# Designing a minibinder for an archease domain protein

The binder covers a largely helical surface, where acidic side chains sit beside a hydrophobic patch bordered by strand and loop residues. The target is an archease domain-containing protein, or possibly one domain of it, from unclassified Candidatus Omnitrophota. All structures and binding changes here are computed, not measured.

Target: MKKFELIEHTADIGVRVYAEDLKELFKNSAQALISLLVNEKKEGRKEKAIKLEAESLEELLVNWLNELISLFFAEKFLFCSCDLEIKENKPLKTLEAKIKGIDFDPYSNKINMEIKAATYHNLKIKKKQDKLEVDIIFDI

Starting 63-residue minibinder: SEYRRRLEQNARHFAKVFREEVEANGPEGAAELLRELARRLADTFDFDFEDALDAMIKYLRQQ

Computed backbone of the complex, before any changes:
């Protein structure tokens, strides 16, 4: 007679992102997201502009990643690279980015996984020895 | 709420796609396209279909 069994656990996926500064942290976080969505790195020439505001850097990071997720699934645009600036103004932090990517249909091509959102779960940008790191949990 | 924030952010992008498609191809079949995009929004991101449709319509009316 079976005394216990494992149950299906909600599958989340997390990445730890390292960087020298905030600009690099946001870029590396985007690259981490893309690596979870697709296997191949690509170069893209199609340009889009992103402007975001938030009350905190953590909220700004979530907004940044969720914007890229929306672009991927709604507009069929795969982020490749960017130039971005972050300003820590008061009361709002701002991100302005010029992104490059390619057209990519996630409904007709194979992808690694569907990612619904970057979450706020235990989200904190930490400074260690003059470097930055953050753990990001995605809802899949 | 986080549900509403996610819904509105994604709906904006799906509404943009709808508008661009209608602009490019004209309004014939627009109702079917709107429903198809709202269904995709709802299914991909786990939203209620009526919520997804209403959110898209909200953004379409703003422009």
């Amino acid at each position: 007679m079976k005394k216990f069994e494992l149950i299906e656990h909600t599958a989340d996926i997390g990445v730890r992102v390292y960087a020298e500064d905030l600009k690099e942290l946001f870029k590396n976080s985007a690259q981490a997201l893309i690596s979870l969505l697709v296997n191949e790195k690509k170069e893209g020439r199609k340009e889009k502009a992103i402007k975001l505001e938030a009350e905190s850097l953590e909220e700004l990071l979530v907004n940044w990643l969720n914007e890229l997720i929306s672009l991927f699934f709604a507009e069929k645009f795969l982020f490749c690279s960017c130039d971005l600036e972050i300003k820590e103004n008061k009361p709002l932090k701002t991100l302005e980015a010029k992104i490059k990517g390619i057209d990519f249909d996630p409904y007709s091509n194979k992808i690694n996984m569907e990612i619904k959102a970057a979450t706020y779960h235990n989200l904190k940008i930490k400074k260690k020895q003059d470097k930055l790191e953050v753990d990001i949990i995605f809802d899949i | 709420s986080e549900y509403r924030r996610r819904l509105e952010q994604n709906a904006r992008h799906f509404a943009k796609v709808f508008r661009e498609e209608v602009e490019a191809n004209g309004p014939e079949g627009a109702a079917e396209l709107l429903r198809e995009l709202a269904r995709r929004l709802a299914d991909t991101f786990d939203f209620d279909f009526e919520d997804a449709l209403d959110a898209m319509i909200k953004y379409l009316r703003q422009q």

Residues belong to the binder unless identified as the target's.

## Mutant 1

Q: Will the target be bound less tightly after R6M, F14I and K16F?

A: Yes, far less tightly, by prediction. Originally, first-helix R6 grazes target K116 and A117, F14 rests against target A74, and K16 forms a salt bridge with target E75. Phenylalanine cannot supply that charge, but the mutant has no reliable placement, and no mutation can be singled out.

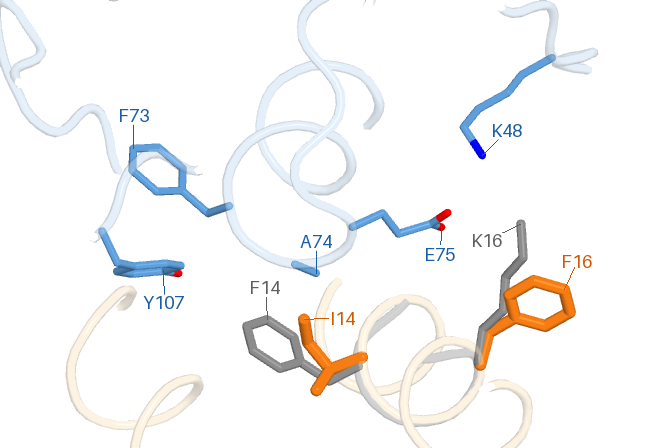
K16F and F14I overlaid on the earlier pose near target K48, A74 and E75, with old side chains gray, new ones orange and target residues blue. Dashes in these pictures mark polar contacts in a single prediction; the text follows the consensus of the predictions, so the two can differ.

## Mutant 2

Q: Would F14W be a step backward?

A: Yes, predicted binding worsens sharply. Tryptophan reaches target F73 as well as A74, but T44 loses its hydrogen bond to target Y107. The larger ring may crowd this patch.

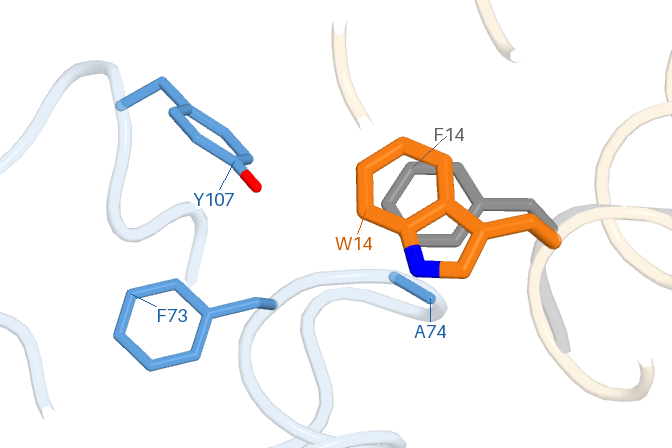
F14W with target F73, A74 and Y107.

## Mutant 3

Q: Can I order R40Y without worrying about losing binding?

A: No, binding likely drops steeply. Second-helix R40 lies against target Y107, near the like charge of target K76. Tyrosine removes that charge, yet the binder's position becomes uncertain. Arginine's long, flexible chain may fit better here.

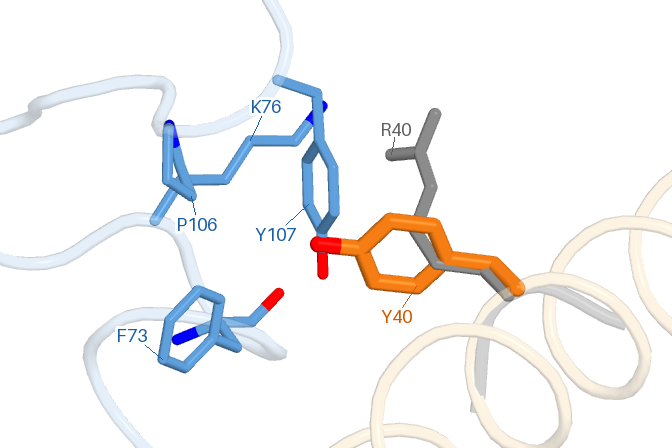
R40Y overlaid on the earlier pose near target K76 and Y107.

## Mutant 4

Q: True or false: N10S would cost the binder some binding.

A: True, a large loss is predicted. First-helix N10 hydrogen-bonds to target S70, whereas the mutant finds no dependable pose. Serine is probably too short to replace the amide.

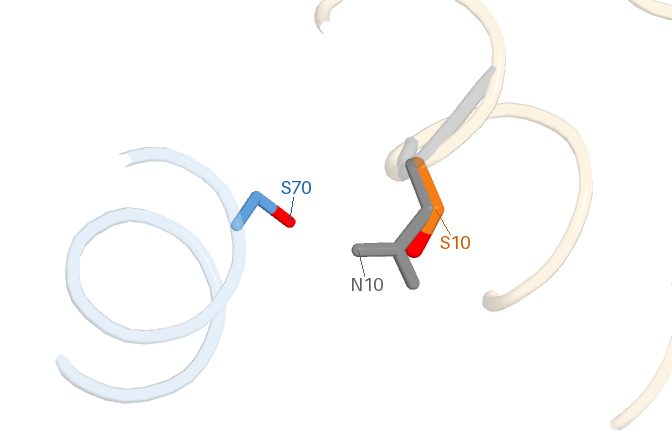
N10S overlaid on the earlier pose beside target S70.

## Mutant 5

Q: What happens when the binder carries H13K, R40E and D46W?

A: Binding probably deteriorates badly, with no trustworthy modelled arrangement. First-helix H13 normally hydrogen-bonds to target E67 and E75 while touching target S70 and L71. Loop residue D46 pairs with target K116, a salt bridge tryptophan cannot make. Either change, or reversing the charge beside target Y107, could be responsible.

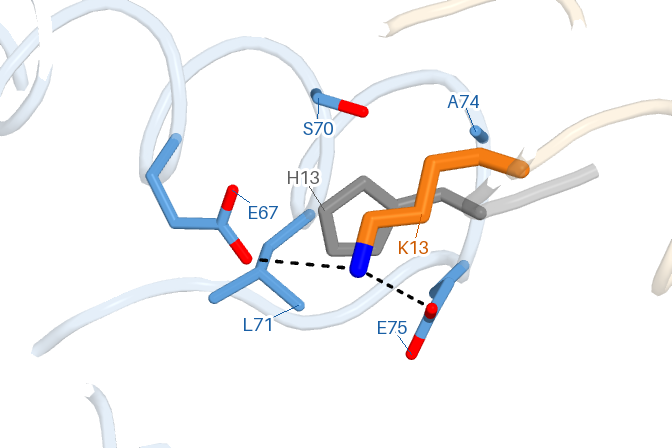
H13K with target E67, S70, L71 and E75.

## Mutant 6

Q: Do A11G and R19L undermine what the design already does well?

A: No, they are predicted to build on it, and this becomes the best design so far. Neither first-helix position touches the target steadily, before or after. Q9 gains a hydrogen bond to target N63's backbone, and H13 settles against target E67, suggesting an indirect adjustment of the helix.

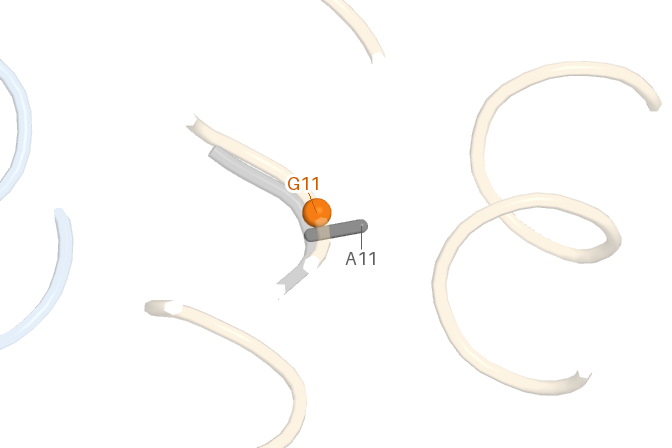
A11G, with no target residue close enough to draw.

## Mutant 7

Q: Will the target be bound less tightly after E2R and L41M?

A: No, about equally tightly in the model, so mutant 6 stays. Either side chain at position 2, early in the first helix, leans on target Y120. Second-helix position 41 makes no lasting target contact either way.

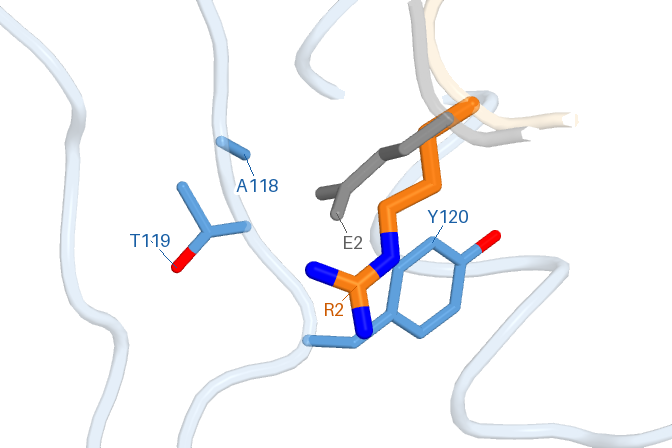
E2R with target A118, T119 and Y120.

## Mutant 8

Q: Would R6F, Q9N and F45M be a step backward?

A: Yes, predicted binding worsens greatly, and the pose is unresolved. In mutant 6, R6 touches target A117, Q9 hydrogen-bonds to target N63 and E67, and second-helix F45 nestles against target I69, F73 and K116. Shortening the amide or losing the ring could each matter.

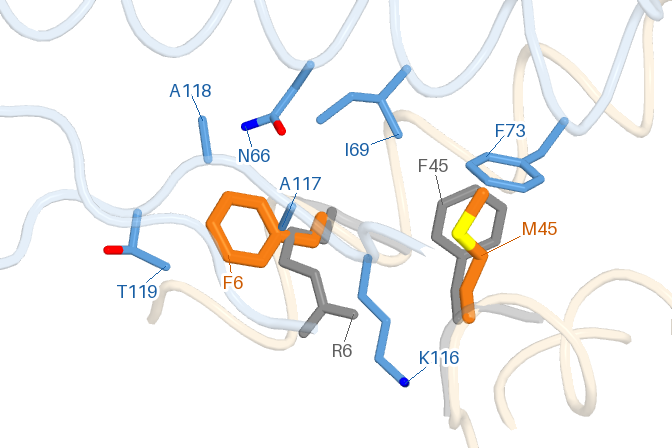
F45M and R6F with target I69, F73, K116 and A117.

## Mutant 9

Q: Can I order R6S, N10S and R12Q without worrying about losing binding?

A: No, binding likely drops far, with no credible placement. The mutations shorten the side chains meeting target A117 and S70, and remove the charge that first-helix R12 pairs with target E67. N10S was damaging alone, so the others' effects remain unclear.

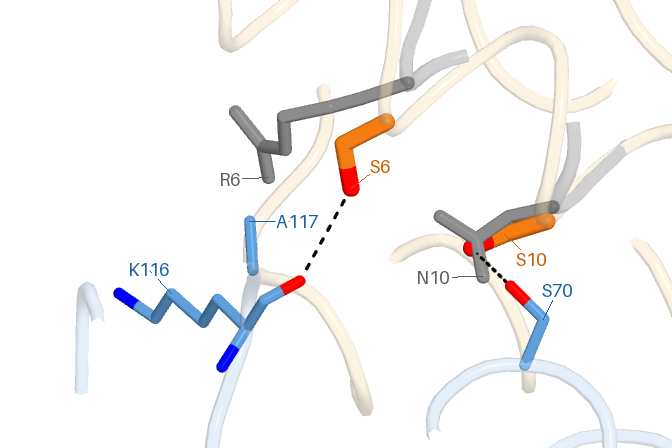
R6S and N10S with target S70, K116 and A117.

## Mutant 10

Q: True or false: H13R and D46N would cost the binder some binding.

A: True, much predicted binding is lost. R13 forms salt bridges with target E67 and E75, and N46 still touches target K116. However, R12's bridge to target E67 and Q9's bond to target N63 disappear. Arginine may displace its neighbours' interactions, although D46N could also contribute.

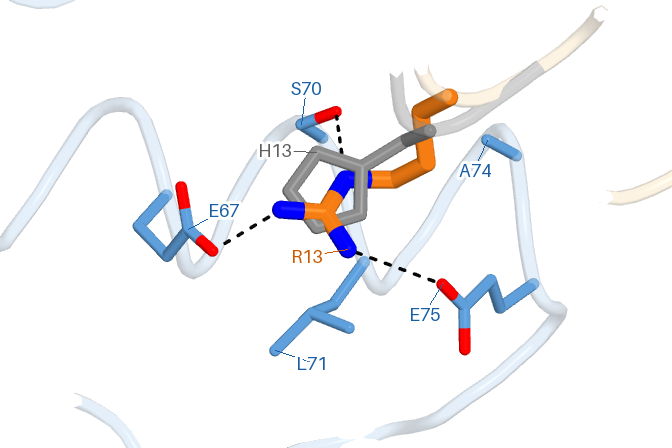
H13R with target E67, S70 and E75.

## Mutant 11

Q: What happens when the binder carries E2R, V17A and D48P?

A: Binding probably improves, making this the best design so far. R2 keeps the contact with target Y120, the smaller first-helix A17 only brushes target A74 and E75, and loop position 48 still lacks steady target contact. R6's contact with target A117 loosens, and T44's bond to target Y107 goes. These contacts do not explain the gain.

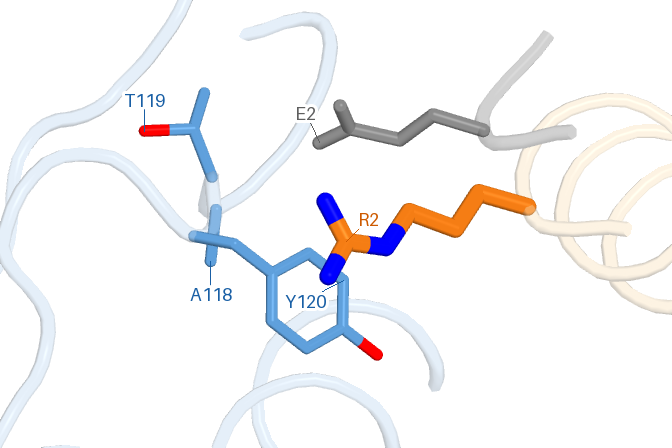
E2R beside target A118, T119 and Y120.

## Mutant 12

Q: Do R6Q, T44A and F45Y undermine the best design so far?

A: Yes, severely, according to the prediction, which leaves the pose in doubt. R6 was only skimming the target, while second-helix T44 and F45 both met target F73. Trimming threonine or adding a hydroxyl beside this hydrophobic patch may spoil the fit.

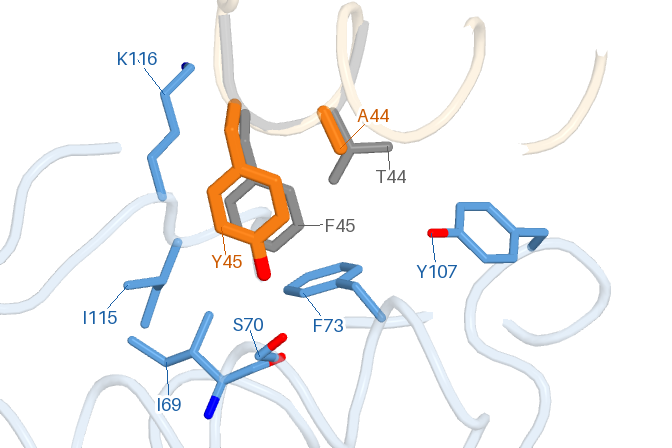
F45Y and T44A overlaid on the earlier pose near target I69, F73 and K116.

## Mutant 13

Q: Will the target be bound less tightly after R2E, R5Q and N10K?

A: Yes, predicted binding is far weaker, with no convincing pose. Glutamate was tolerated at position 2 earlier. Likelier causes are losing first-helix R5, which pairs with target E59 and hydrogen-bonds to target Y120, or replacing the amide facing target S70.

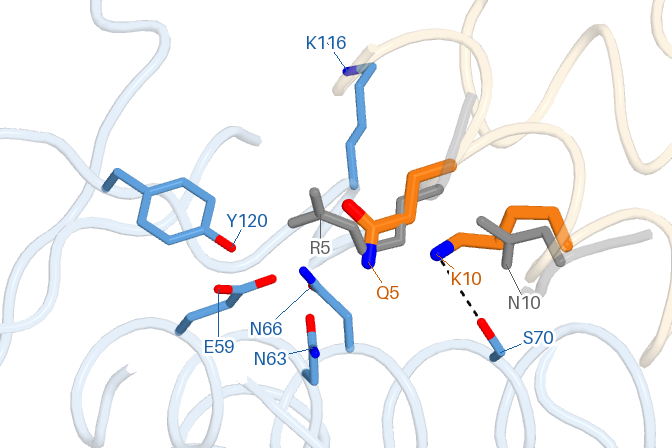
N10K and R5Q with target E59, S70 and Y120.

## Mutant 14

Q: Would R6M, Q9L and F45R be a step backward?

A: Yes, predicted binding worsens drastically, and placement is unreliable. Besides changing the lightly engaged R6, this removes the amide bonding to target N63 and E67 and brings positive charge toward target I69, F73 and K116. That charge seems ill-suited, though it is not tested alone.

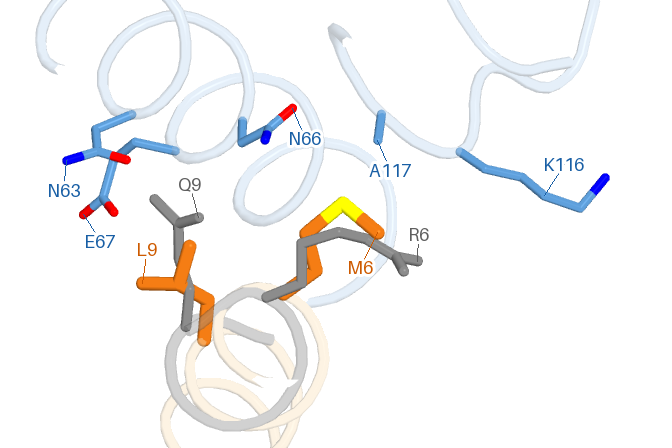
Q9L and R6M overlaid on the earlier pose near target N63, E67 and A117.

## Mutant 15

Q: Can I order L41M without worrying about losing binding?

A: Yes, binding is expected to improve, and this becomes the best design so far. Neither side chain contacts the target steadily, so methionine may adjust the binder's own packing. Paired with E2R in mutant 7, it brought no gain, suggesting that context matters.

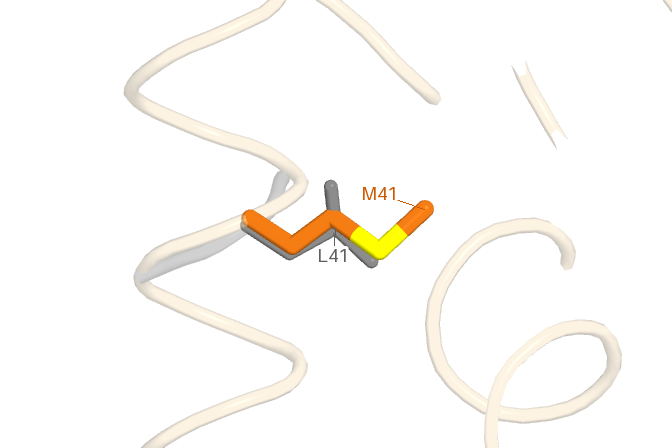
L41M, with no target residue near enough to draw.

## Mutant 16

Q: True or false: R2Y and A17I would cost the binder some binding.

A: True, the computed loss is large. Y2 keeps the contact with target Y120 and adds a hydrogen bond to target A118's backbone. I17 touches target E75 as alanine did, but K16 no longer rests against that glutamate. Isoleucine may crowd K16, though R2Y cannot be excluded.

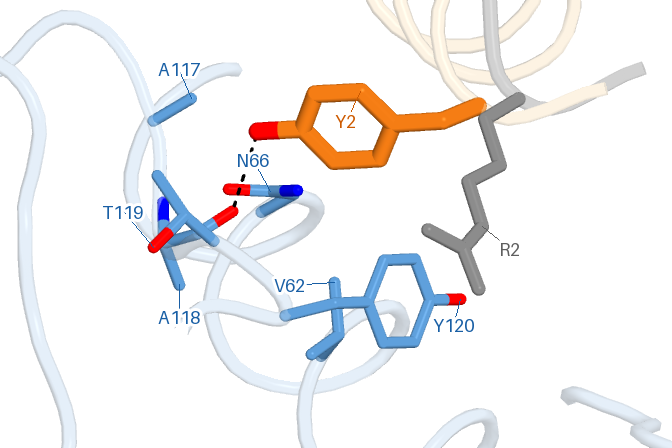
R2Y with target A118 and Y120.

## Mutant 17

Q: What happens when the binder carries Q9M and R12K?

A: Binding probably stays level, so mutant 15 stands. K12 preserves the salt bridge with target E67. M9 lies along target N63, N66 and E67, perhaps making up for glutamine's hydrogen bonds with close packing.

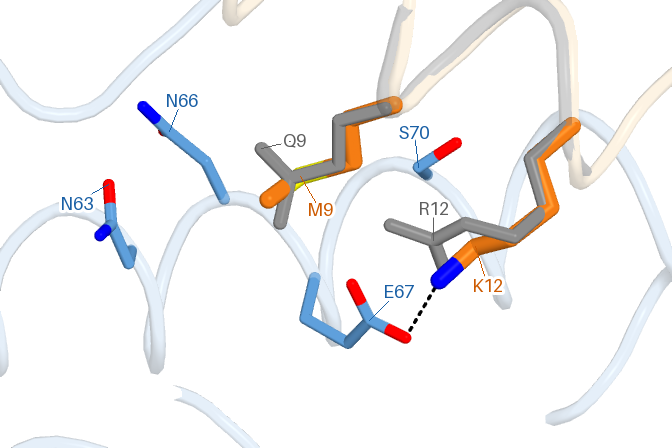
Q9M and R12K with target N63, N66 and E67.

## What this target wants

Mutant 15 is the overall best, carrying E2R, A11G, V17A, R19L, L41M and D48P. Its modelled interface is confident, and its predicted binding is far better than the starting design's.

Final sequence: SRYRRRLEQNGRHFAKAFLEEVEANGPEGAAELLRELARRMADTFDFPFEDALDAMIKYLRQQ

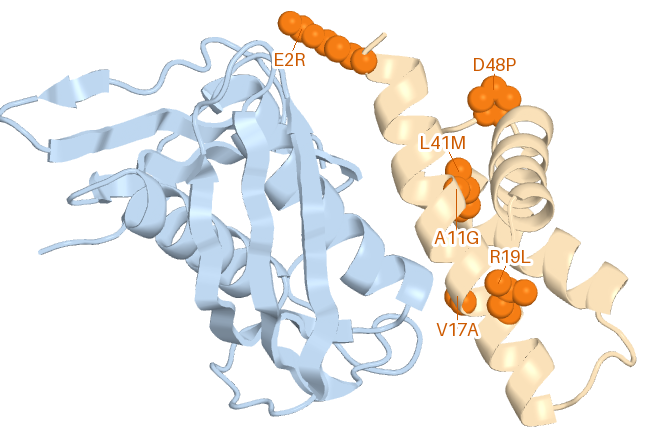
The final complex, with the target pale blue, the binder pale orange and side chains that differ from the start as orange spheres.

Along the first helix, the predictions favor positive charges at positions 5 and 12 for target E59 and E67, asparagine at 10 for target S70, and histidine at 13 between target E67 and E75. Position 9 takes glutamine, or methionine alongside K12. K16 and a small A17 sit against target E75, while R2 and R6 meet target Y120 and A117.

Around target I69, F73 and A74, they favor keeping F14, T44 and F45, flanked by R40 against target Y107 and D46 paired with target K116.

The clearest substitutions to avoid are serine at 10, tryptophan at 14 and tyrosine at 40, each tested alone; the other preferences are less certain. New contacts that come at the expense of existing ones fare poorly, and every predicted improvement includes a mutation at a position without steady target contact.